Nanobody substitutions against a polymerase beta nucleotidyltransferase domain

The target, a polymerase beta nucleotidyltransferase domain-containing protein from candidate phyla bacteria: MAKMPQRSNVRKISLFGSRLHGDFSDTSDIDLLLELAEPVGYFELVRMQDYFEESLGEKVDLVEPEALSKYFRSQVLAEAEPIYEG

The starting nanobody, numbered sequentially rather than by an antibody scheme: QVQLVESGGGLVQAGDSLRLSCAASGRTFGLYAYGWFRQALGKEREFVAVIRGIFGDTYYTDSVKGRFTISRDNAKNTVYLQMNSLKPEDTAVYYCARGATPLIHYYRAAEEYGYWGQGTQVTVSS

Co-folded model of the target and the binder:
């Protein structure tokens, strides 16, 4: 099994979006909020997303806080359910 | 609701191996922690092993390190406990448990787990 890219750089991962409020739809992506100690490039984010999709067997939407609309960012961060803390 | 069903227990000789399985329901299987606990006759339930979180980190009680391996198969929603070099003191009912929340802090504490299987007996004769 391949090691997760940038594992030591991950400070927190949280679940948000539709999966946070229920699992009644099996077609919904898993929305994961990714907080890193140091920023990474786009290709590295894609590799991380691929890792989570392979590990979970489901489609994953991997989002950094900075990519959230600043009008909704605080609410998303407050409501997200932690699944990992470094 | 989550259901957990253990299988693979039995009677074996000291030094033998067994592999326990725990089939779990649901499609968010890989987000939660899954642990194995055991309870020997006349004793309190004790932590054995956990596979935790999205990265699948593993932790073990000291008495089983190097002999037992916890793993999971996300495609089958199944957790395994490979038990090698079994000893009579490993005799117990083995329980599979899932964390009450995706992130659990005190993974050795049974109170952190919200769902439990019915258990499978493992008996190791000398």
């Amino acid at each position: 099994m391949a090691k997760m890219p940038q594992r030591s750089n991950v400070r927190k991962i949280s679940l948000f979006g539709s999966r946070l409020h229920g699992d009644f739809s099996d077609t919904s992506d898993i929305d994961l909020l990714l907080e890193l100690a140091e920023p990474v490039g786009y290709f590295e984010l894609v590799r991380m997303q691929d890792y989570f999709e392979e590990s979970l067997g489901e489609k994953v939407d991997l989002v950094e806080p900075e990519a959230l609309s600043k009008y909704f960012r605080s609410q998303v961060l407050a409501e997200a359910e932690p699944i990992y803390e470094g | 609701q989550v259901q957990l069903v253990e299988s693979g227990g039995g009677l074996v000789q000291a030094g033998d191996s067994l592999r326990l399985s725990c089939a779990a329901s649901g499609r968010t299987f890989g987000l939660y922690a899954y642990g194995w606990f055991r309870q020997a006759l006349g004793k309190e339930r004790e932590f054995v092993a956990v596979i935790r979180g999205i990265f699948g980190d593993t932790y073990y009680t000291d008495s089983v390190k190097g002999r037992f391996t916890i793993s999971r198969d996300n495609a089958k929603n199944t957790v395994y406990l490979q038990m090698n070099s079994l000893k009579p003191e490993d005799t117990a009912v083995y329980y599979c448990a899932r964390g009450a929340t995706p992130l659990i802090h005190y993974y050795r504490a049974a109170e952190e787990y919200g769902y439990w299987g019915q258990g499978t007996q493992v008996t190791v004769s000398s």

The site combines helix residues such as Phe52 and Leu56 with a strand running from Glu81 to Glu85. The nanobody starts with CDR1 near target Leu56 and Glu58, CDR2 against Phe52 and its neighbours, and CDR3 on the strand. All structures and binding outcomes here are computer predictions, not measurements. Each step is compared with the working design, the best so far.

1. Would the G30D, L31S variant bind more weakly or more strongly than the working design? Prediction: far more weakly. In CDR1, Leu31 rests against target Leu56, which Gly30 only grazes. The variant has no reliable pose, perhaps because two polar side chains suit this greasy spot poorly.

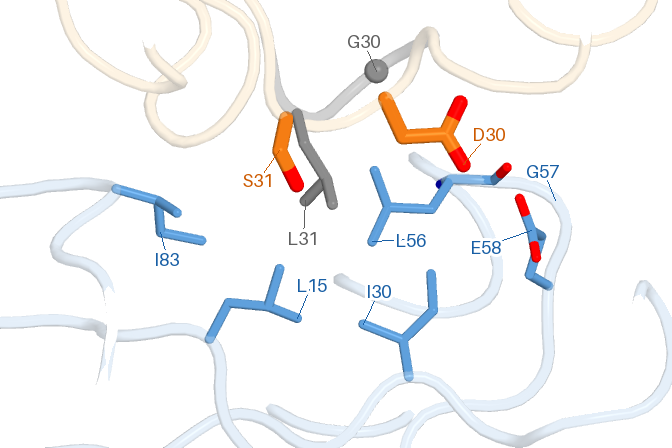
G30D and L31S, laid onto the earlier pose near target Leu56 and Ile83, with old side chains gray, new ones orange and target residues blue. The close-ups each come from a single predicted structure, whose polar contacts are dashed; a bond that most other predictions lack is treated as absent in the text.

2. Are I54L and L103D together likely to harm binding? Prediction: yes. Ile54 in CDR2 contacts target Phe52 and Ile83, while Leu103 in CDR3 lies along target Pro82, Ile83 and Glu85. The variant cannot be placed with confidence. Aspartate near Glu85 may be repelled, but the reshaped side chain at 54 could also matter.

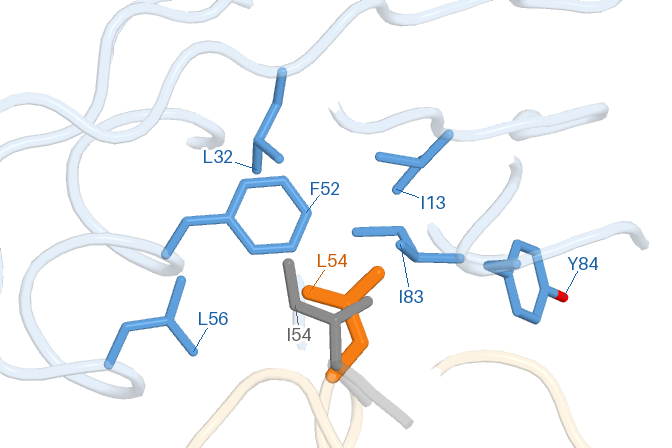
I54L near target Phe52, Leu56 and Ile83.

3. How does affinity respond to G30W and F55Q? Prediction: it falls. Phe55 in CDR2 nestles among target Met4, Arg7, Val10, Ile13, Tyr51, Phe52 and Tyr84. No dependable pose emerges. Glutamine probably fills this largely hydrophobic pocket poorly, and tryptophan at 30 may crowd CDR1.

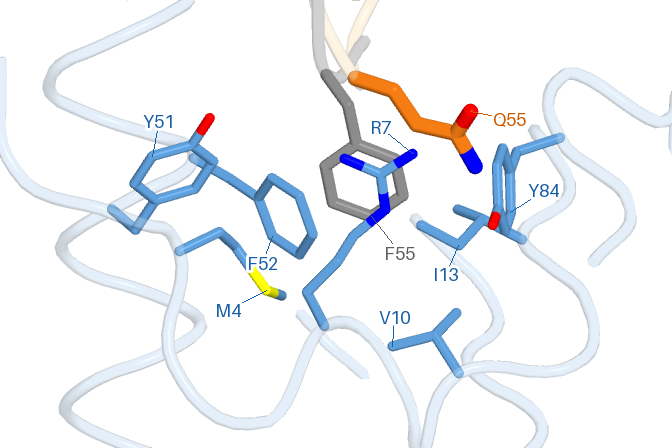
F55Q, laid onto the earlier pose among target Ile13, Tyr51, Phe52 and Tyr84.

4. Would T28L with L31I weaken or strengthen binding? Prediction: strengthen it, most likely. In CDR1, Thr28 only brushes target Arg19 and Glu58, whereas Leu28 packs against target Ile30. Position 31 shifts from target Leu56 to Ile83, and binder Leu103 gains contact with target Tyr84. Better hydrophobic packing is a plausible cause, and both substitutions enter the working design.

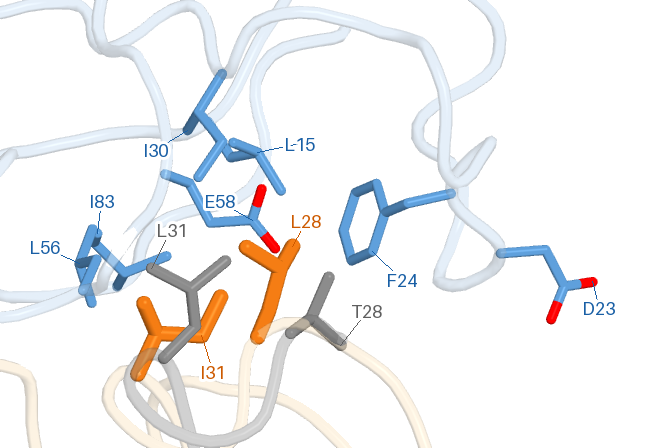
T28L and L31I near target Ile30, Leu56 and Ile83.

5. Is the pair R27Y and G53F likely to be harmful? Prediction: yes. Arg27 in CDR1 hydrogen-bonds to the backbone of target Ser25 and Asp26; tyrosine instead bonds to the Arg19 backbone and leans on Phe24. In CDR2, Gly53 scarcely reaches target Ile83, while Phe53 meets target Ser55 and Leu56. Binder Phe55 loses target Ile13, so the added bulk may unseat it.

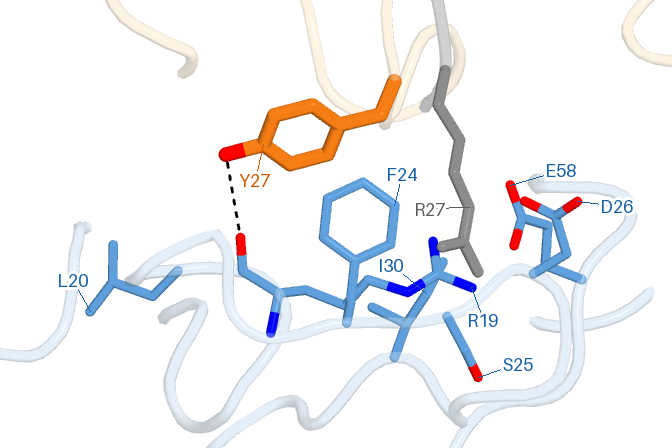
R27Y near target Arg19, Phe24, Ser25 and Asp26.

6. What does L103I do to affinity? Prediction: it holds roughly steady. Both side chains cover target Pro82, Ile83, Tyr84 and Glu85, suggesting that this stretch accepts either shape. The working design keeps leucine.

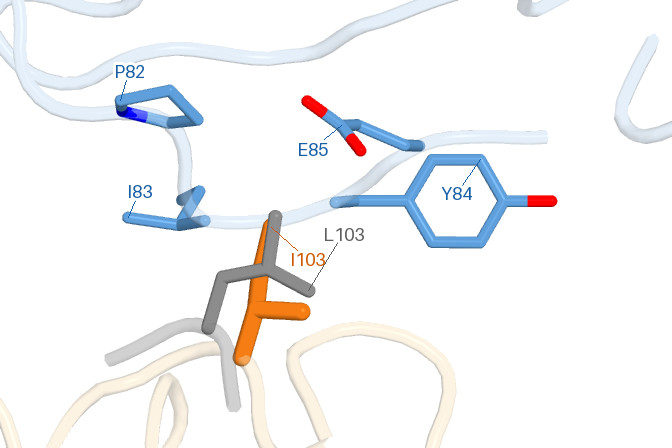
L103I beside target Pro82, Ile83, Tyr84 and Glu85.

7. Would the Y32Q variant bind more weakly or more strongly? Prediction: more weakly. Neither side chain at this CDR1 position holds a lasting contact with the target, so contacts do not explain the loss. The ring may support the loop's shape.

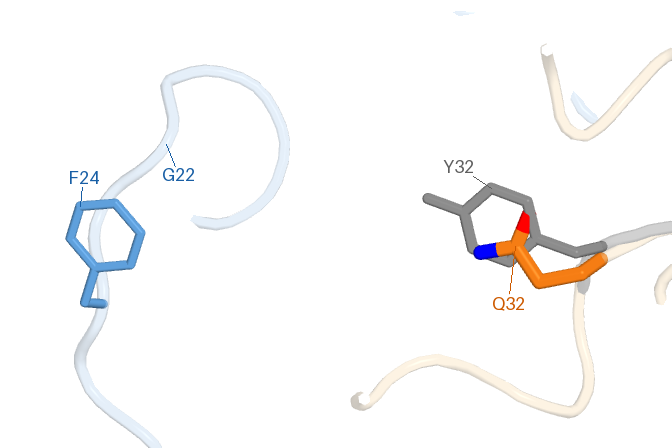
Y32Q with target Gly22 and Phe24.

8. Is L28R likely to hurt binding? Prediction: yes. Leu28 sits against target Ile30, while arginine contacts target Leu15 instead. A charged side chain presumably suits these hydrophobic neighbours less well.

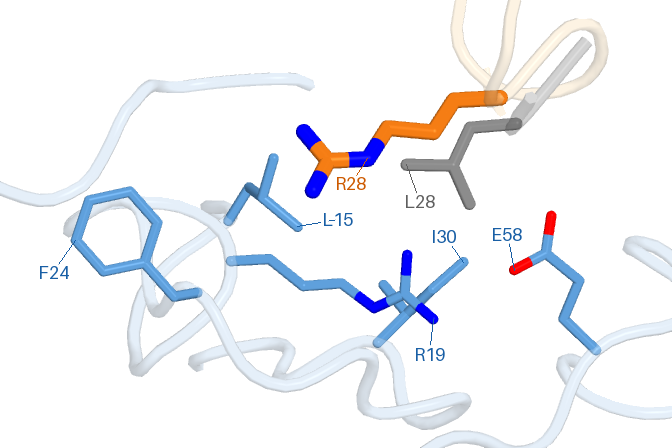
L28R near target Leu15, Arg19 and Ile30.

9. How does affinity change with I31L and I54T? Prediction: it drops. Leu31 keeps target Ile83 and adds Leu56. Ile54 contacts target Phe52, Leu56 and Ile83; threonine keeps Phe52, meets Tyr84 and hydrogen-bonds to the Ile83 backbone, but loses Leu56. The bond may not repay the lost hydrophobic bulk, though the reversal at 31 could contribute.

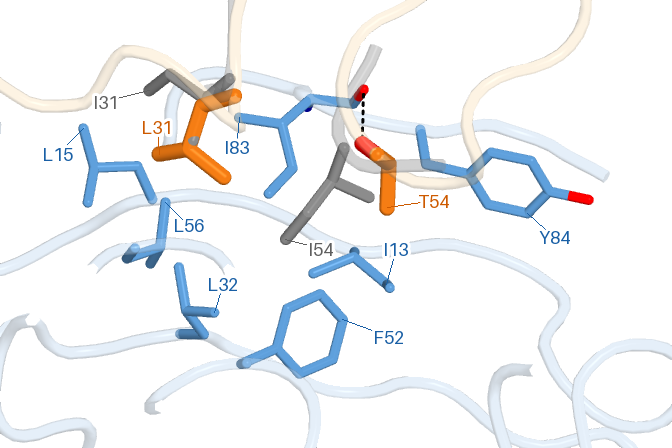
I31L and I54T near target Phe52, Leu56, Ile83 and Tyr84.

10. Would R27K with I31V loosen or tighten binding? Prediction: probably neither. Lysine gives up Arg27's hydrogen bonds to the backbone of target Ser25 and Asp26, while Val31 still reaches target Ile83. Those bonds seem dispensable, unless the two effects cancel. Neither substitution is kept.

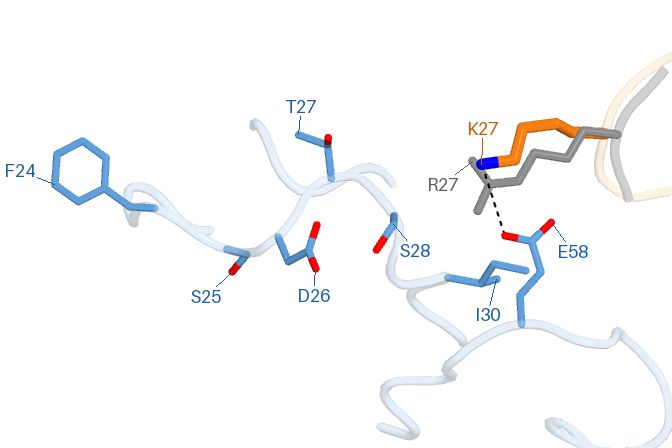
R27K near target Ser25, Asp26 and Glu58.

11. Is A33S likely to harm binding? Prediction: no, it is likely beneficial. Neither residue at this CDR1 position makes steady contact with the target, leaving the gain unexplained, though the hydroxyl might stabilize the loop. Ser33 joins the working design.

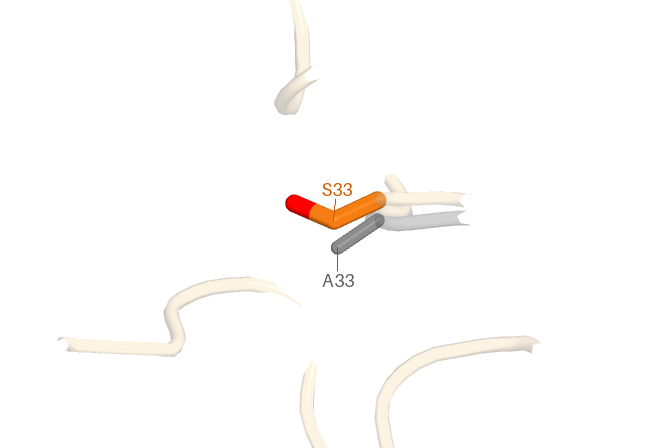
A33S, with no target residue close enough to be drawn.

12. What happens to affinity with G30Y and L103I? Prediction: it declines. Tyr30 packs against target Ile30 and Leu56, but binder Arg27, Leu28 and Ile31 lose contact with target Phe24, Ile30 and Leu56, respectively. Ile103 retains leucine's contacts and was neutral in step 6, so the likelier cause is tyrosine displacing its CDR1 neighbours.

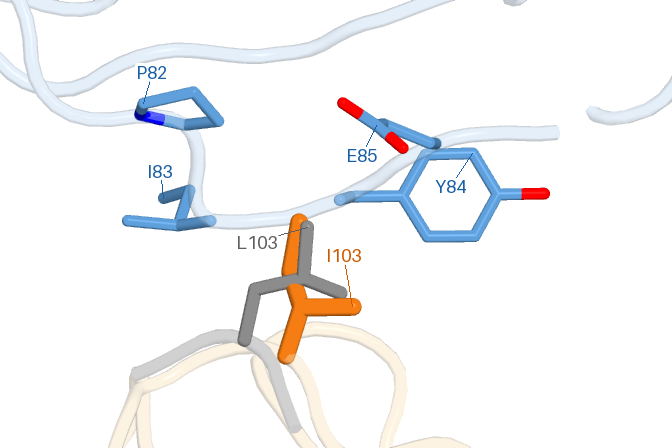
L103I along target Pro82 to Glu85.

13. Would the I54N variant bind more weakly or more strongly? Prediction: much more weakly. Ile54 now lies against target Phe52 and Leu56, and with asparagine the pose becomes uncertain. The sizes are similar, so the likely problem is a polar amide on a hydrophobic surface.

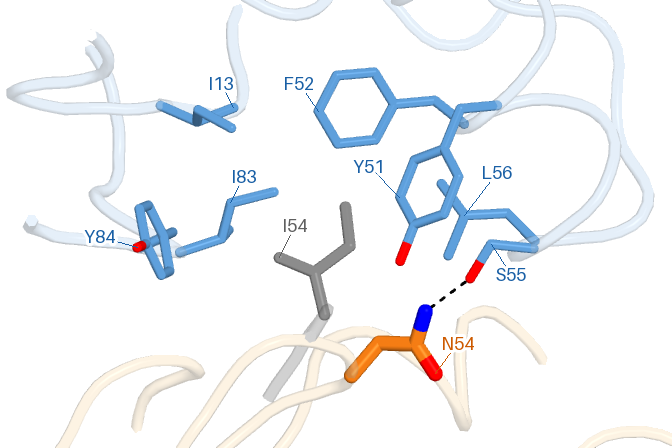
I54N near target Phe52, Leu56 and Ile83.

14. Are G30S and L103A likely to be detrimental? Prediction: yes. Where glycine skims target Leu56, Ser30 hydrogen-bonds to target Ser55, including its backbone. Ala103 keeps only Ile83 of the target stretch from Pro82 to Glu85. Lost packing may outweigh the new bonds, although neither substitution is tested alone.

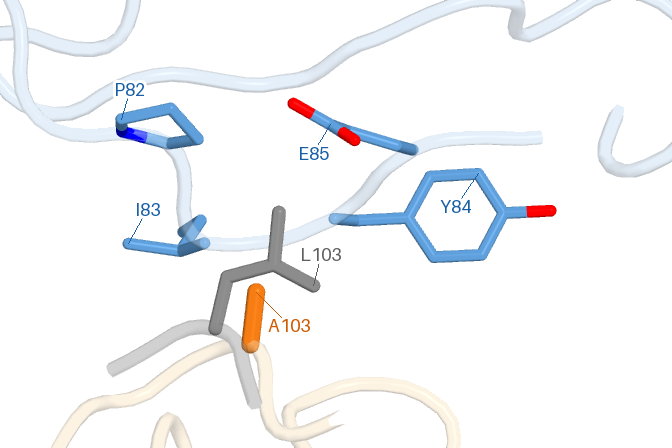
L103A beside target Pro82, Ile83, Tyr84 and Glu85.

15. How does F55A affect affinity? Prediction: it falls. Alanine retains target Tyr84 but loses Met4, Arg7, Ile13, Tyr51 and Phe52. A methyl group evidently leaves most of the ring's pocket empty.

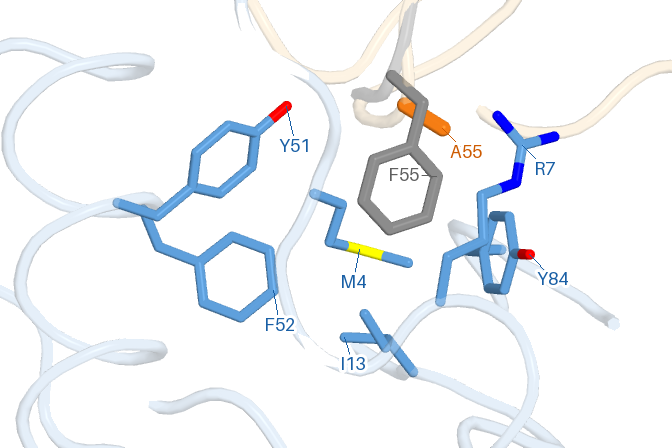
F55A among target Met4, Arg7, Ile13, Tyr51, Phe52 and Tyr84.

16. Would R27D with T58I weaken or strengthen binding? Prediction: strengthen it, most likely. Arg27 now touches target Phe24 and forms a salt bridge with target Glu58, but sits near the like-charged Arg19. Aspartate reverses this, pairing with Arg19 while lying near Glu58. Binder position 58, in CDR2, has no steady target contact before or after. Pairing with Arg19 may be the better trade, though an indirect effect of Ile58 remains possible. Both are kept.

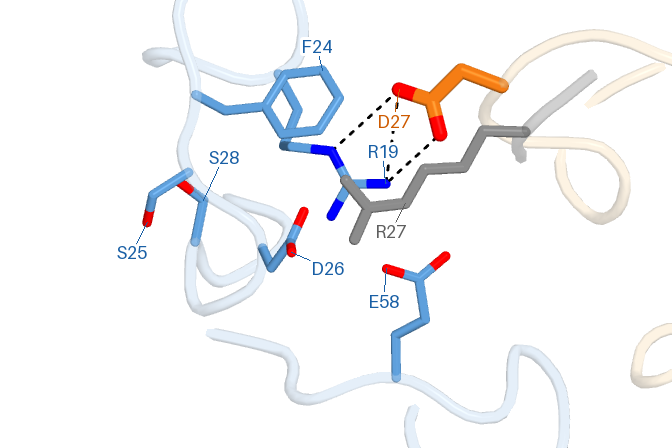
R27D near target Arg19, Phe24 and Glu58.

The best design overall carries R27D, T28L, L31I, A33S and T58I. It has a confidently modelled interface and is predicted to bind far better than the start: QVQLVESGGGLVQAGDSLRLSCAASGDLFGIYSYGWFRQALGKEREFVAVIRGIFGDIYYTDSVKGRFTISRDNAKNTVYLQMNSLKPEDTAVYYCARGATPLIHYYRAAEEYGYWGQGTQVTVSS

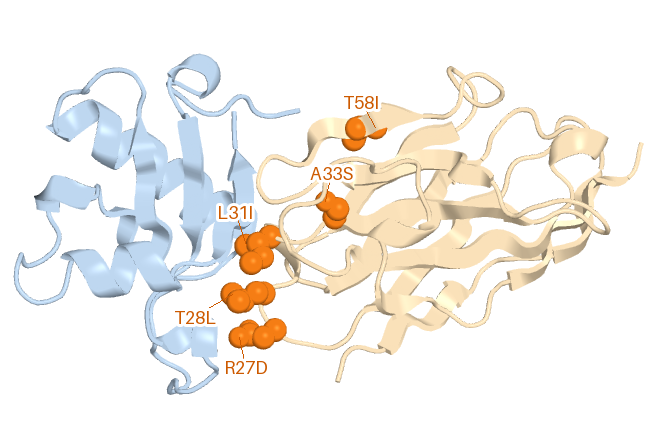
The final complex, with the target pale blue, the binder pale orange and side chains that differ from the start as orange spheres.

What does this target want from a binder? The predictions favor a hydrophobic core: phenylalanine at 55 in the pocket lined by target Ile13, Tyr51, Phe52 and Tyr84, isoleucine at 54 against target Phe52 and Leu56, and leucine or isoleucine at 103 along the strand, beside binder Pro102. In CDR1 they favor leucine at 28 against target Ile30 and isoleucine, or perhaps valine, at 31 against target Ile83.

At the rim, binder Asp27 and Asp57 pair with target Arg19 and Arg7, and framework Asn74 bonds to the backbone of target Ser55, although the last two binder residues are never varied. Binder Tyr32 and Ser33 are preferred despite lacking steady contacts.

The predictions discourage polar replacements at 54, small or polar ones at 55 and 103, and arginine at 28. They also lean toward keeping Gly30 and Gly53, whose replacements fare worse but always come with a second substitution.